Interviewer: The target is a eukaryotic peptidyl-prolyl cis-trans isomerase: MYASSLFVDMTRSKDEALDLIKKYKQQIEAGEYTFEELARTESDCSSAHSGGDLNFFSRGQMQKPFEDAAFKLEIGEMCGPVYTDSGIHLIKRIA

The starting binder is a nanobody: QVQLQESGGGLVQAGGSLRLSCAASGSISIIHRLDWDRQAPGKQRELVATIRRLGFTIYADSVKGRFTISRDNAKNTVYLQMNSLKPEDTAVYYCNARVLDRNGEMEQYWGQGTQVTVSS

The two are predicted to dock like this:
């Protein structure tokens, strides 16, 4: 599985993180920004500098909620909000 | 190493305005996100406003329409303009920021707080 993530930390506020994830999702769906543009600038994860690129990963390598959501995607499909221990993700399948 | 410096707090009558500043200095590339929190006596600390790297903003419901957060990337400074102040806005206001340094490392920093007192 090859996917990218846009992650927003929710340890400060779950409501803030959810609001941000919804805004980012809407802007990507409207074509105002690409997923990779927003991930590079807005993601709280270290993969942000690569546009959210997580490269290839197998089952067992990511948190279970992330894994389950990512492996249901078709190529090019995005999903979210997806909750993990410390935040909320948008996930886009690349291959 | 980065330092956050808050300023602009003080005493103001209800209906008045204040502008808080949070200036980041040191080995900084850009402020990734900055939050203004506040804590009133006997209450829990609450998120007031957030500004993200591209200028996306989030506000607490209690301050929407009265407070505006903004940023000046050239000065590495974030402002909180507080208008139509009410006695319930009385609190210590804190900035905290996630900062991208010149090595691509992201670190969290906290300010010391600035008192805002709104008299009736």
């Amino acid at each position: 599985m090859y996917a990218s993530s846009l992650f927003v930390d929710m340890t400060r506020s779950k409501d803030e993180a959810l609001d941000l994830i919804k805004k980012y999702k809407q802007q990507i769906e409207a074509g105002e920004y690409t997923f990779e543009e927003l991930a590079r600038t807005e993601s709280d994860c270290s993969s942000a500098h690569s546009g959210g690129d997580l490269n290839f990963f197998s089952r067992g390598q990511m948190q279970k909620p992330f894994e389950d959501a990512a492996f249901k995607l078709e190529i090019g499909e995005m999903c979210g909000p997806v909750y993990t221990d410390s935040g909320i993700h948008l996930i886009k399948r690349i291959a | 190493q980065v330092q956050l410096q808050e300023s602009g707090g003080g005493l103001v009558q209800a209906g008045g305005s204040l502008r808080l500043s949070c200036a980041a200095s040191g080995s900084i590339s850009i402020i990734h996100r900055l939050d203004w929190d506040r804590q009133a006596p006997g209450k829990q600390r609450e998120l007031v406003a957030t500004i993200r790297r591209l200028g996306f903003t989030i506000y607490a419901d209690s301050v929407k329409g009265r407070f505006t957060i903004s940023r000046d990337n050239a000065k590495n400074t974030v402002y909180l303009q507080m208008n139509s102040l009410k006695p319930e806005d009385t609190a210590v206001y804190y900035c905290n920021a996630r900062v991208l340094d010149r090595n691509g490392e992201m670190e969290q920093y906290w300010g010391q707080g600035t008192q805002v007192t709104v008299s009736s």

Where is the site?

Designer: It is a largely helical target surface, with acidic E16, E42 and D44 alongside L20, Y24 and H49. Every structure here is a prediction, and the verdicts on binding are computed from those structures, not measured. Numbering runs sequentially along each chain, without an antibody scheme.

Interviewer: The starting design has no reliable pose, so G104 in CDR3 has no assignable contacts. How does G104Y fare?

Designer: About equally, by prediction. Y104 rests against target H49, which apparently isn't enough. The parent, meaning the best design so far, stays unchanged.

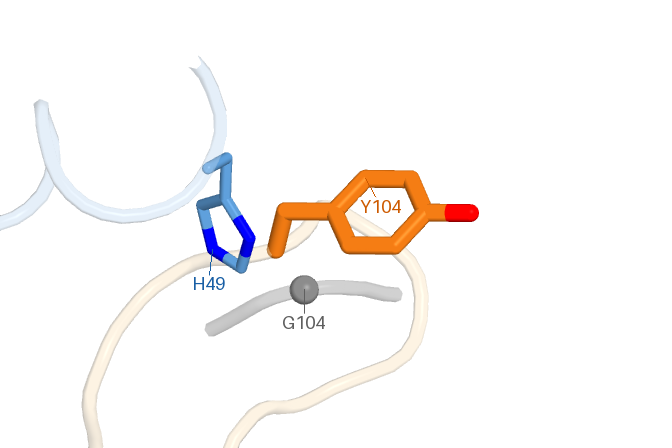
G104Y beside target H49, with the old residue gray, the new one orange and the target blue. Dashes in these pictures mark polar contacts in a single prediction; the text counts only contacts that most of the models share.

Interviewer: F56 in CDR2 has no assignable contacts either. Is F56Y together with G104Y bad news?

Designer: No, good news: predicted binding rises, and this variant becomes the parent. Y104 again meets target H49, while Y56 lies against target L20, K23, Y24 and E42 and hydrogen-bonds to Q27. Since G104Y alone is neutral, the new hydroxyl at 56 probably matters, possibly in concert with Y104.

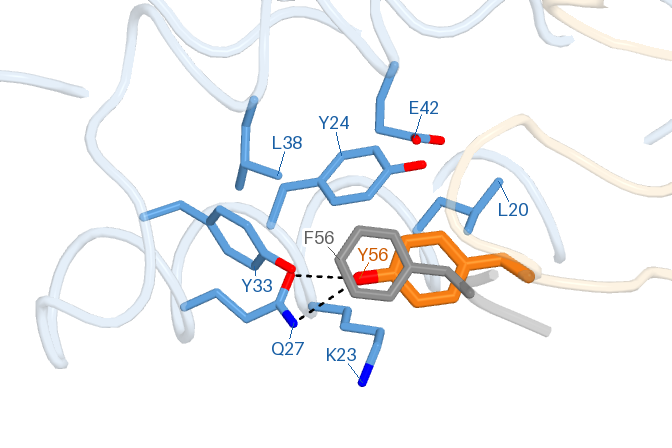
F56Y among target L20, K23, Y24, Q27 and E42.

Interviewer: R53 in CDR2 leans on target T41. How does R53Y change binding?

Designer: It leaves predicted binding as is, so the parent stands. Tyrosine keeps the T41 contact, suggesting that charge is dispensable here. Binder L100 and M106 pick up target H49 and S46 respectively, without evident benefit.

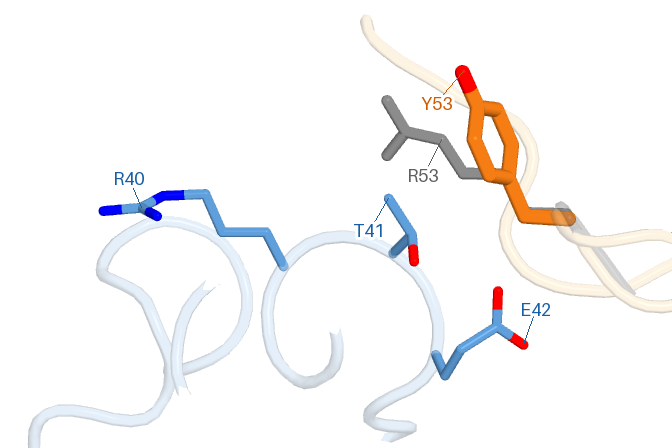
R53Y near target R40, T41 and E42.

Interviewer: H32 in CDR1 touches target E42 and hydrogen-bonds to D44 and the backbone of T41 and S43. Would H32K make the binder worse or better?

Designer: Better, in the model, and the swap is kept. Lysine bonds to the target backbone at R40, T41 and S43. Its ammonium group plausibly suits the carbonyl oxygens exposed at a helix end. Binder R98 also gains a salt bridge and backbone bond with target D44, while binder L47 leaves target R12.

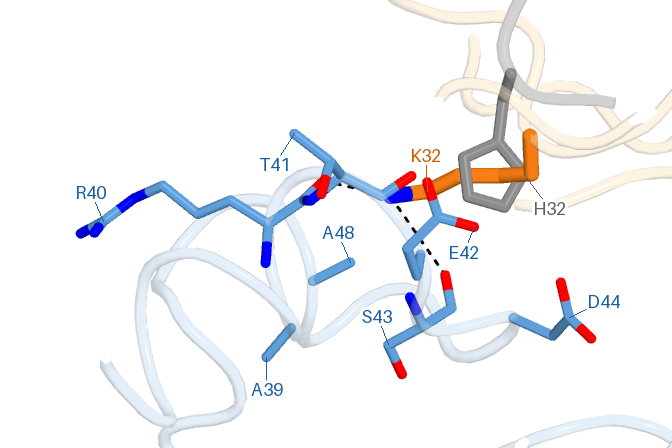
H32K beside target R40, T41, S43 and D44.

Interviewer: R33 in CDR1 forms a salt bridge with target E16. L54 in CDR2 touches target Y33 and E42, and its backbone bonds to E42. Any penalty from R33P with L54G?

Designer: Yes, a heavy predicted penalty, with no dependable pose left. Losing the charge and the leucine's bulk could explain it, as could altered loop shapes, but neither swap can be blamed alone.

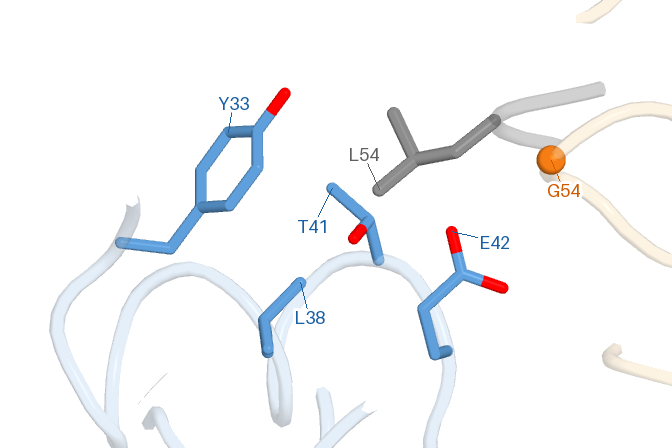
L54G near target Y33, L38, T41 and E42.

Interviewer: I30 in CDR1 grazes target R40 and T41, and binder R33 pairs with target E16. R52 in CDR2 touches target L20, bonds to Y24 and the E42 backbone, and forms salt bridges with E42 and D44. Would I30T, R33L and R52N together disrupt binding?

Designer: Yes, predicted binding is severely disrupted, and no trustworthy pose emerges. Removing two arginines that face acidic residues is the likely cause, though the three swaps aren't separated.

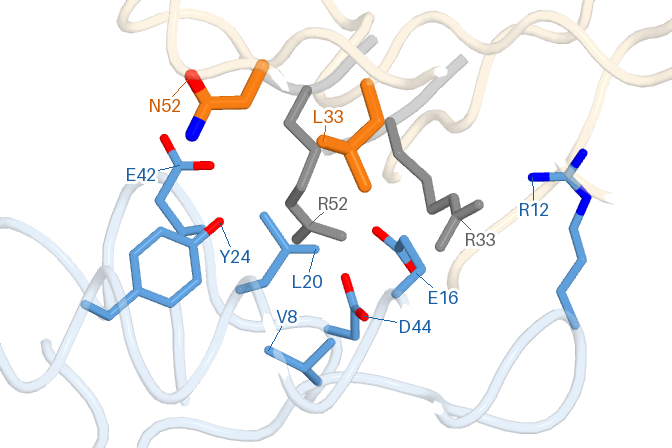
R52N and R33L facing target R12, E16, L20, Y24, E42 and D44.

Interviewer: S29 in CDR1 makes no consistent contact. How does S29Y fare against the parent?

Designer: It is predicted to fare better and is carried forward. Y29 reaches target H49, probably adding ring-to-ring packing that serine cannot offer. Binder L100 gains target S46, while binder R52 loses its bond to target Y24 and binder Y56 leaves target K23.

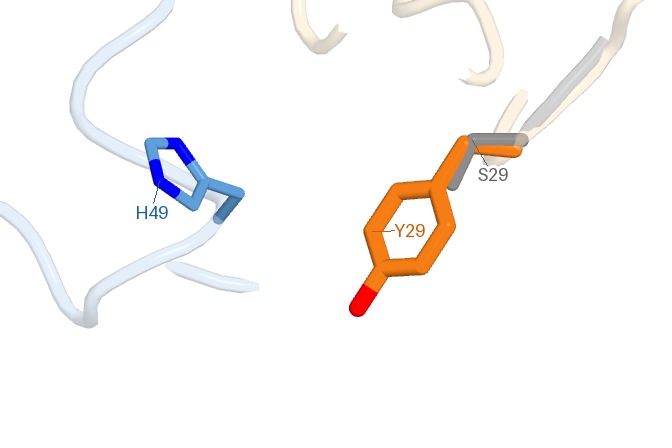
S29Y beside target H49.

Interviewer: In CDR2, Y56 now touches target E16 and L20, and binder I58 also touches E16. Is Y56K with I58L bad news?

Designer: Yes, predicted binding suffers badly. K56 keeps only L20 and L58 keeps E16, while binder R33 and R98 lose packing against target R12 and D9 respectively. The missing ring or the changed branching may unsettle the fit.

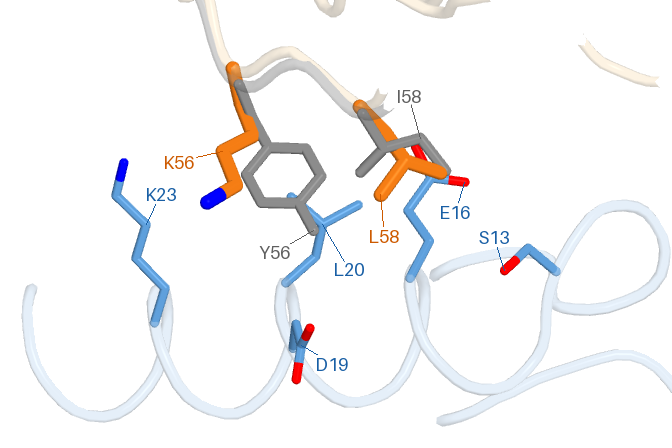
Y56K and I58L near target E16, D19, L20 and K23.

Interviewer: Q108 in CDR3 has no lasting contact. How does Q108Y change binding?

Designer: It erodes predicted binding, so glutamine stays. The tyrosine only brushes target D9 and R12, and binder R52 regains its bond to target Y24. These contacts don't explain the decline.

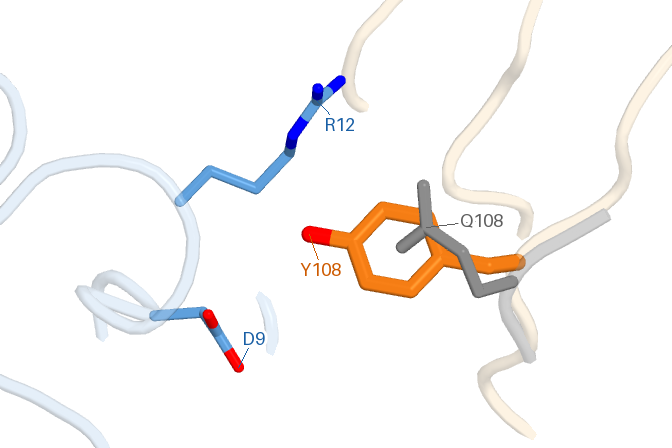
Q108Y near target D9 and R12.

Interviewer: Binder R52 currently lies on target L20, bonds to the E42 backbone and pairs with D44. Would R52W be worse or better?

Designer: Far worse, by prediction, with no credible pose. Tryptophan offers bulk but no charge, so it presumably cannot satisfy this acidic patch.

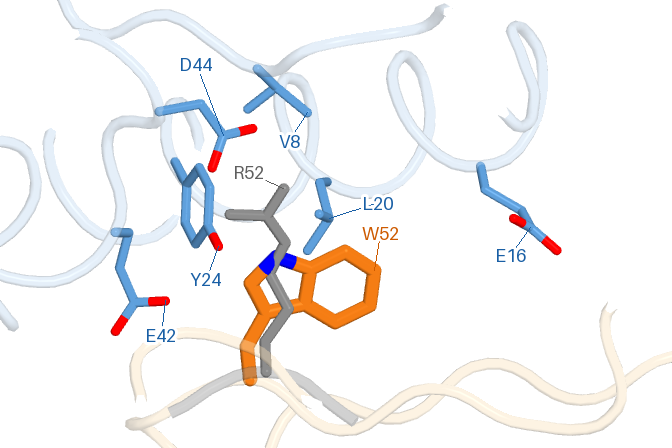
R52W among target L20, Y24, E42 and D44.

Interviewer: L34 in CDR1 has no regular contact, binder R53 skims target T41 and E42, and binder I58 touches target E16. Any penalty from combining L34M, R53P and I58V?

Designer: None; it's a predicted bonus, and all three enter the parent. P53 settles against T41 and E42, V58 keeps E16, and M34 still has no regular contact. Binder R52 recovers its bond to target Y24. Proline may steady CDR2, but the credit belongs to the set.

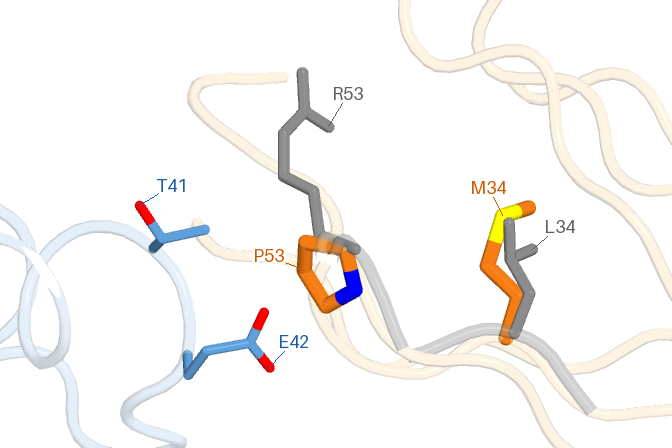
R53P and L34M with target T41 and E42.

Interviewer: Binder R52 now has salt bridges to both target E42 and D44, besides its packing and hydrogen bonds. Would R52Y disrupt binding?

Designer: Yes, drastically in the model, which finds no reliable pose. As with tryptophan, an aromatic ring seems a poor substitute for arginine's charge and multiple hydrogen-bond donors.

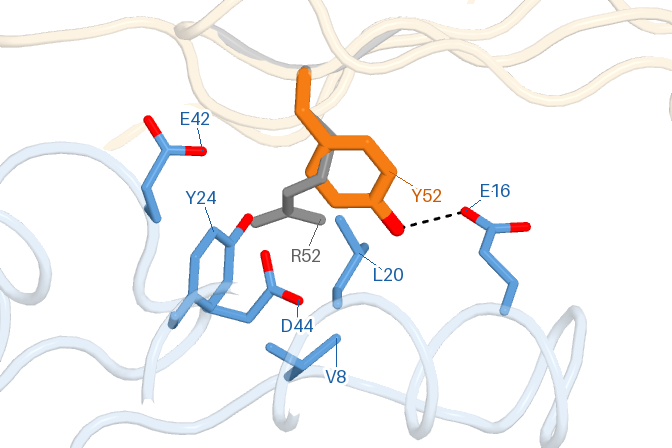
R52Y among target L20, Y24, E42 and D44.

Interviewer: V99 in CDR3 has no stable target contact. How does V99I fare?

Designer: About equally in the prediction, and valine stays. Isoleucine doesn't engage the target either, so its extra carbon probably has little to contribute.

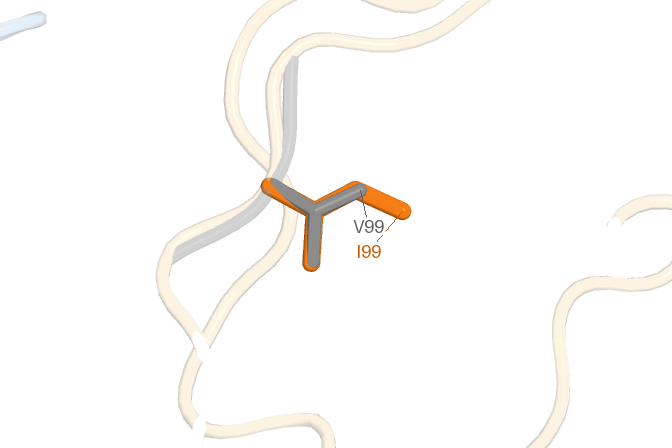
V99I, with no target residue close enough to draw.

Interviewer: Binder K32 bonds to the target backbone at R40, T41 and S43, and binder Y56 rests on target L20. Is K32T with Y56F bad news?

Designer: Yes, predicted binding drops steeply. T32 trades those bonds for one to target D44, while F56 touches target L20, Y24 and Q27. Threonine is probably too short to do lysine's job, though losing the hydroxyl at 56 may also hurt.

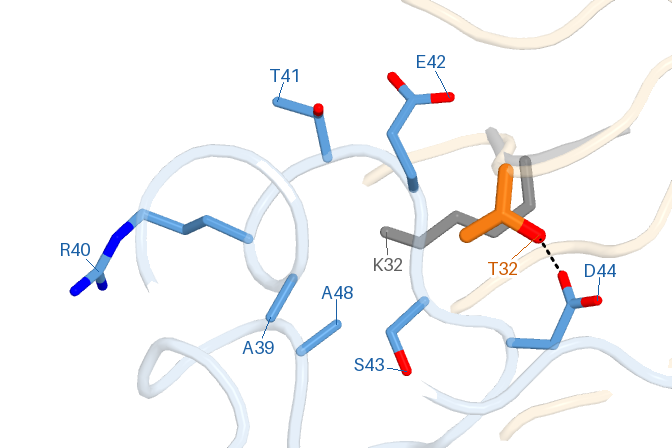
K32T beside target R40, T41, S43 and D44.

Interviewer: N103 in CDR3 makes no persistent contact. How does N103S change binding?

Designer: It leaves expected binding as is, and the parent stands. Serine finds no partner on the target either, which likely explains the indifference.

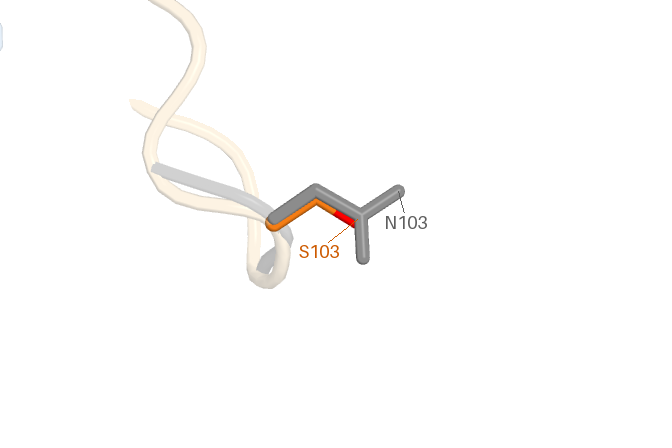
N103S, with no target residue near enough to show.

Interviewer: M106 in CDR3 lies against target D44 and C45. Would M106A be worse or better?

Designer: Neither, as modelled, and methionine stays. Alanine just grazes D44, binder N96 loses its bond to target R12, and binder L100 leaves target S46 and H49. The contacts don't explain why those losses are tolerated.

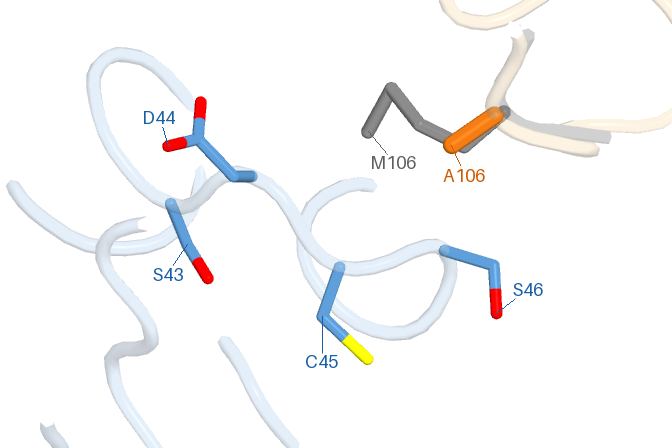
M106A near target S43, D44, C45 and S46.

Interviewer: Binder K32 holds the target backbone at R40, T41 and S43. Any penalty from K32R?

Designer: Yes, a predicted penalty, so lysine remains. Arginine keeps those bonds and even adds contact with target E42, so the contacts alone don't account for it. Perhaps lysine's compact tip fits the helix end better than a broad, flat guanidinium group.

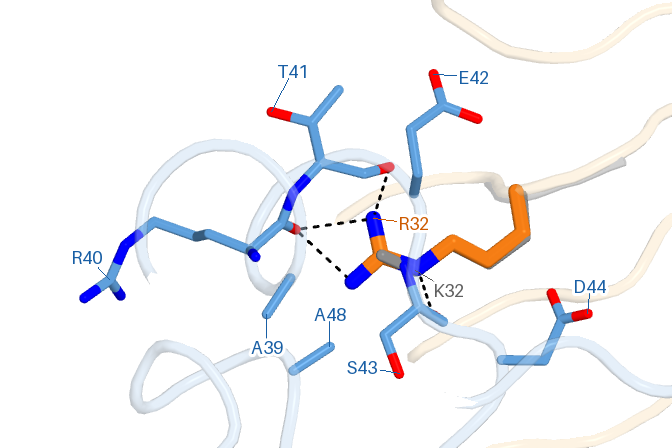
K32R beside target R40, T41, E42 and S43.

Interviewer: L100 in CDR3 sits against target S46 and H49. Would L100P disrupt binding?

Designer: Yes, predicted binding is badly disrupted. Proline makes no lasting contact. Binder Y29 leaves target H49, binder K32 loses packing with target S43, and binder R98 loses its bond to the target D44 backbone. New contacts from binder L47 and Y56 don't compensate. Since the M106A variant tolerates losing L100's contacts, I suspect proline distorts the loop.

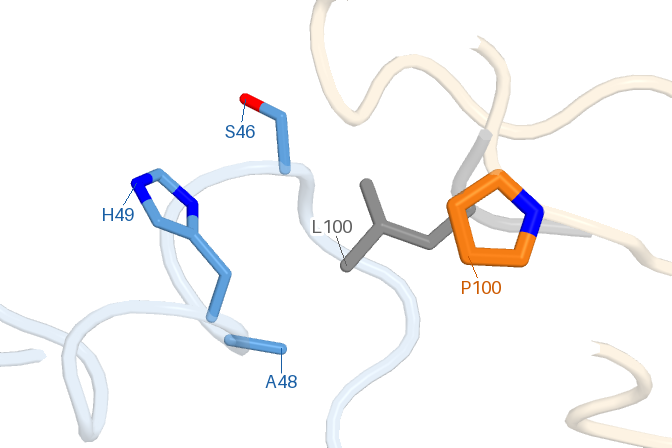
L100P near target S46, A48 and H49.

Interviewer: Which design comes out best overall?

Designer: The one carrying S29Y, H32K, L34M, R53P, F56Y, I58V and G104Y: QVQLQESGGGLVQAGGSLRLSCAASGSIYIIKRMDWDRQAPGKQRELVATIRPLGYTVYADSVKGRFTISRDNAKNTVYLQMNSLKPEDTAVYYCNARVLDRNYEMEQYWGQGTQVTVSS

It is predicted to bind far better than the start, with a confidently modelled interface.

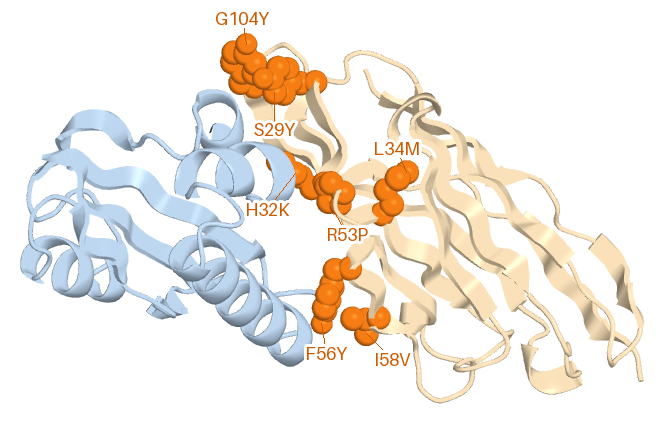
The final complex, with the target pale blue, the binder pale orange and the changed side chains as orange spheres.

Interviewer: What does this target want from a binder?

Designer: The predictions favor precisely placed positive charges: arginine at 52 for target E42 and D44, and lysine at 32 for the backbone at the helix end. Binder R33 and R98 pair with target E16 and D9, and binder D35 and D37 with target R12, though no variant isolates those pairs.

Around these charges, they favor tyrosine at 29 against target H49, tyrosine at 56 against target L20, and leucine at 100 by target S46 and H49. Binder M34, P53 and V58 are favored as a group, while positions 99, 103 and 106 tolerate the swaps tried.

They argue against aromatics at 52, arginine at 32, proline at 100 and tyrosine at 108, and against the combined swaps that remove binder K32, R33, L54 or Y56.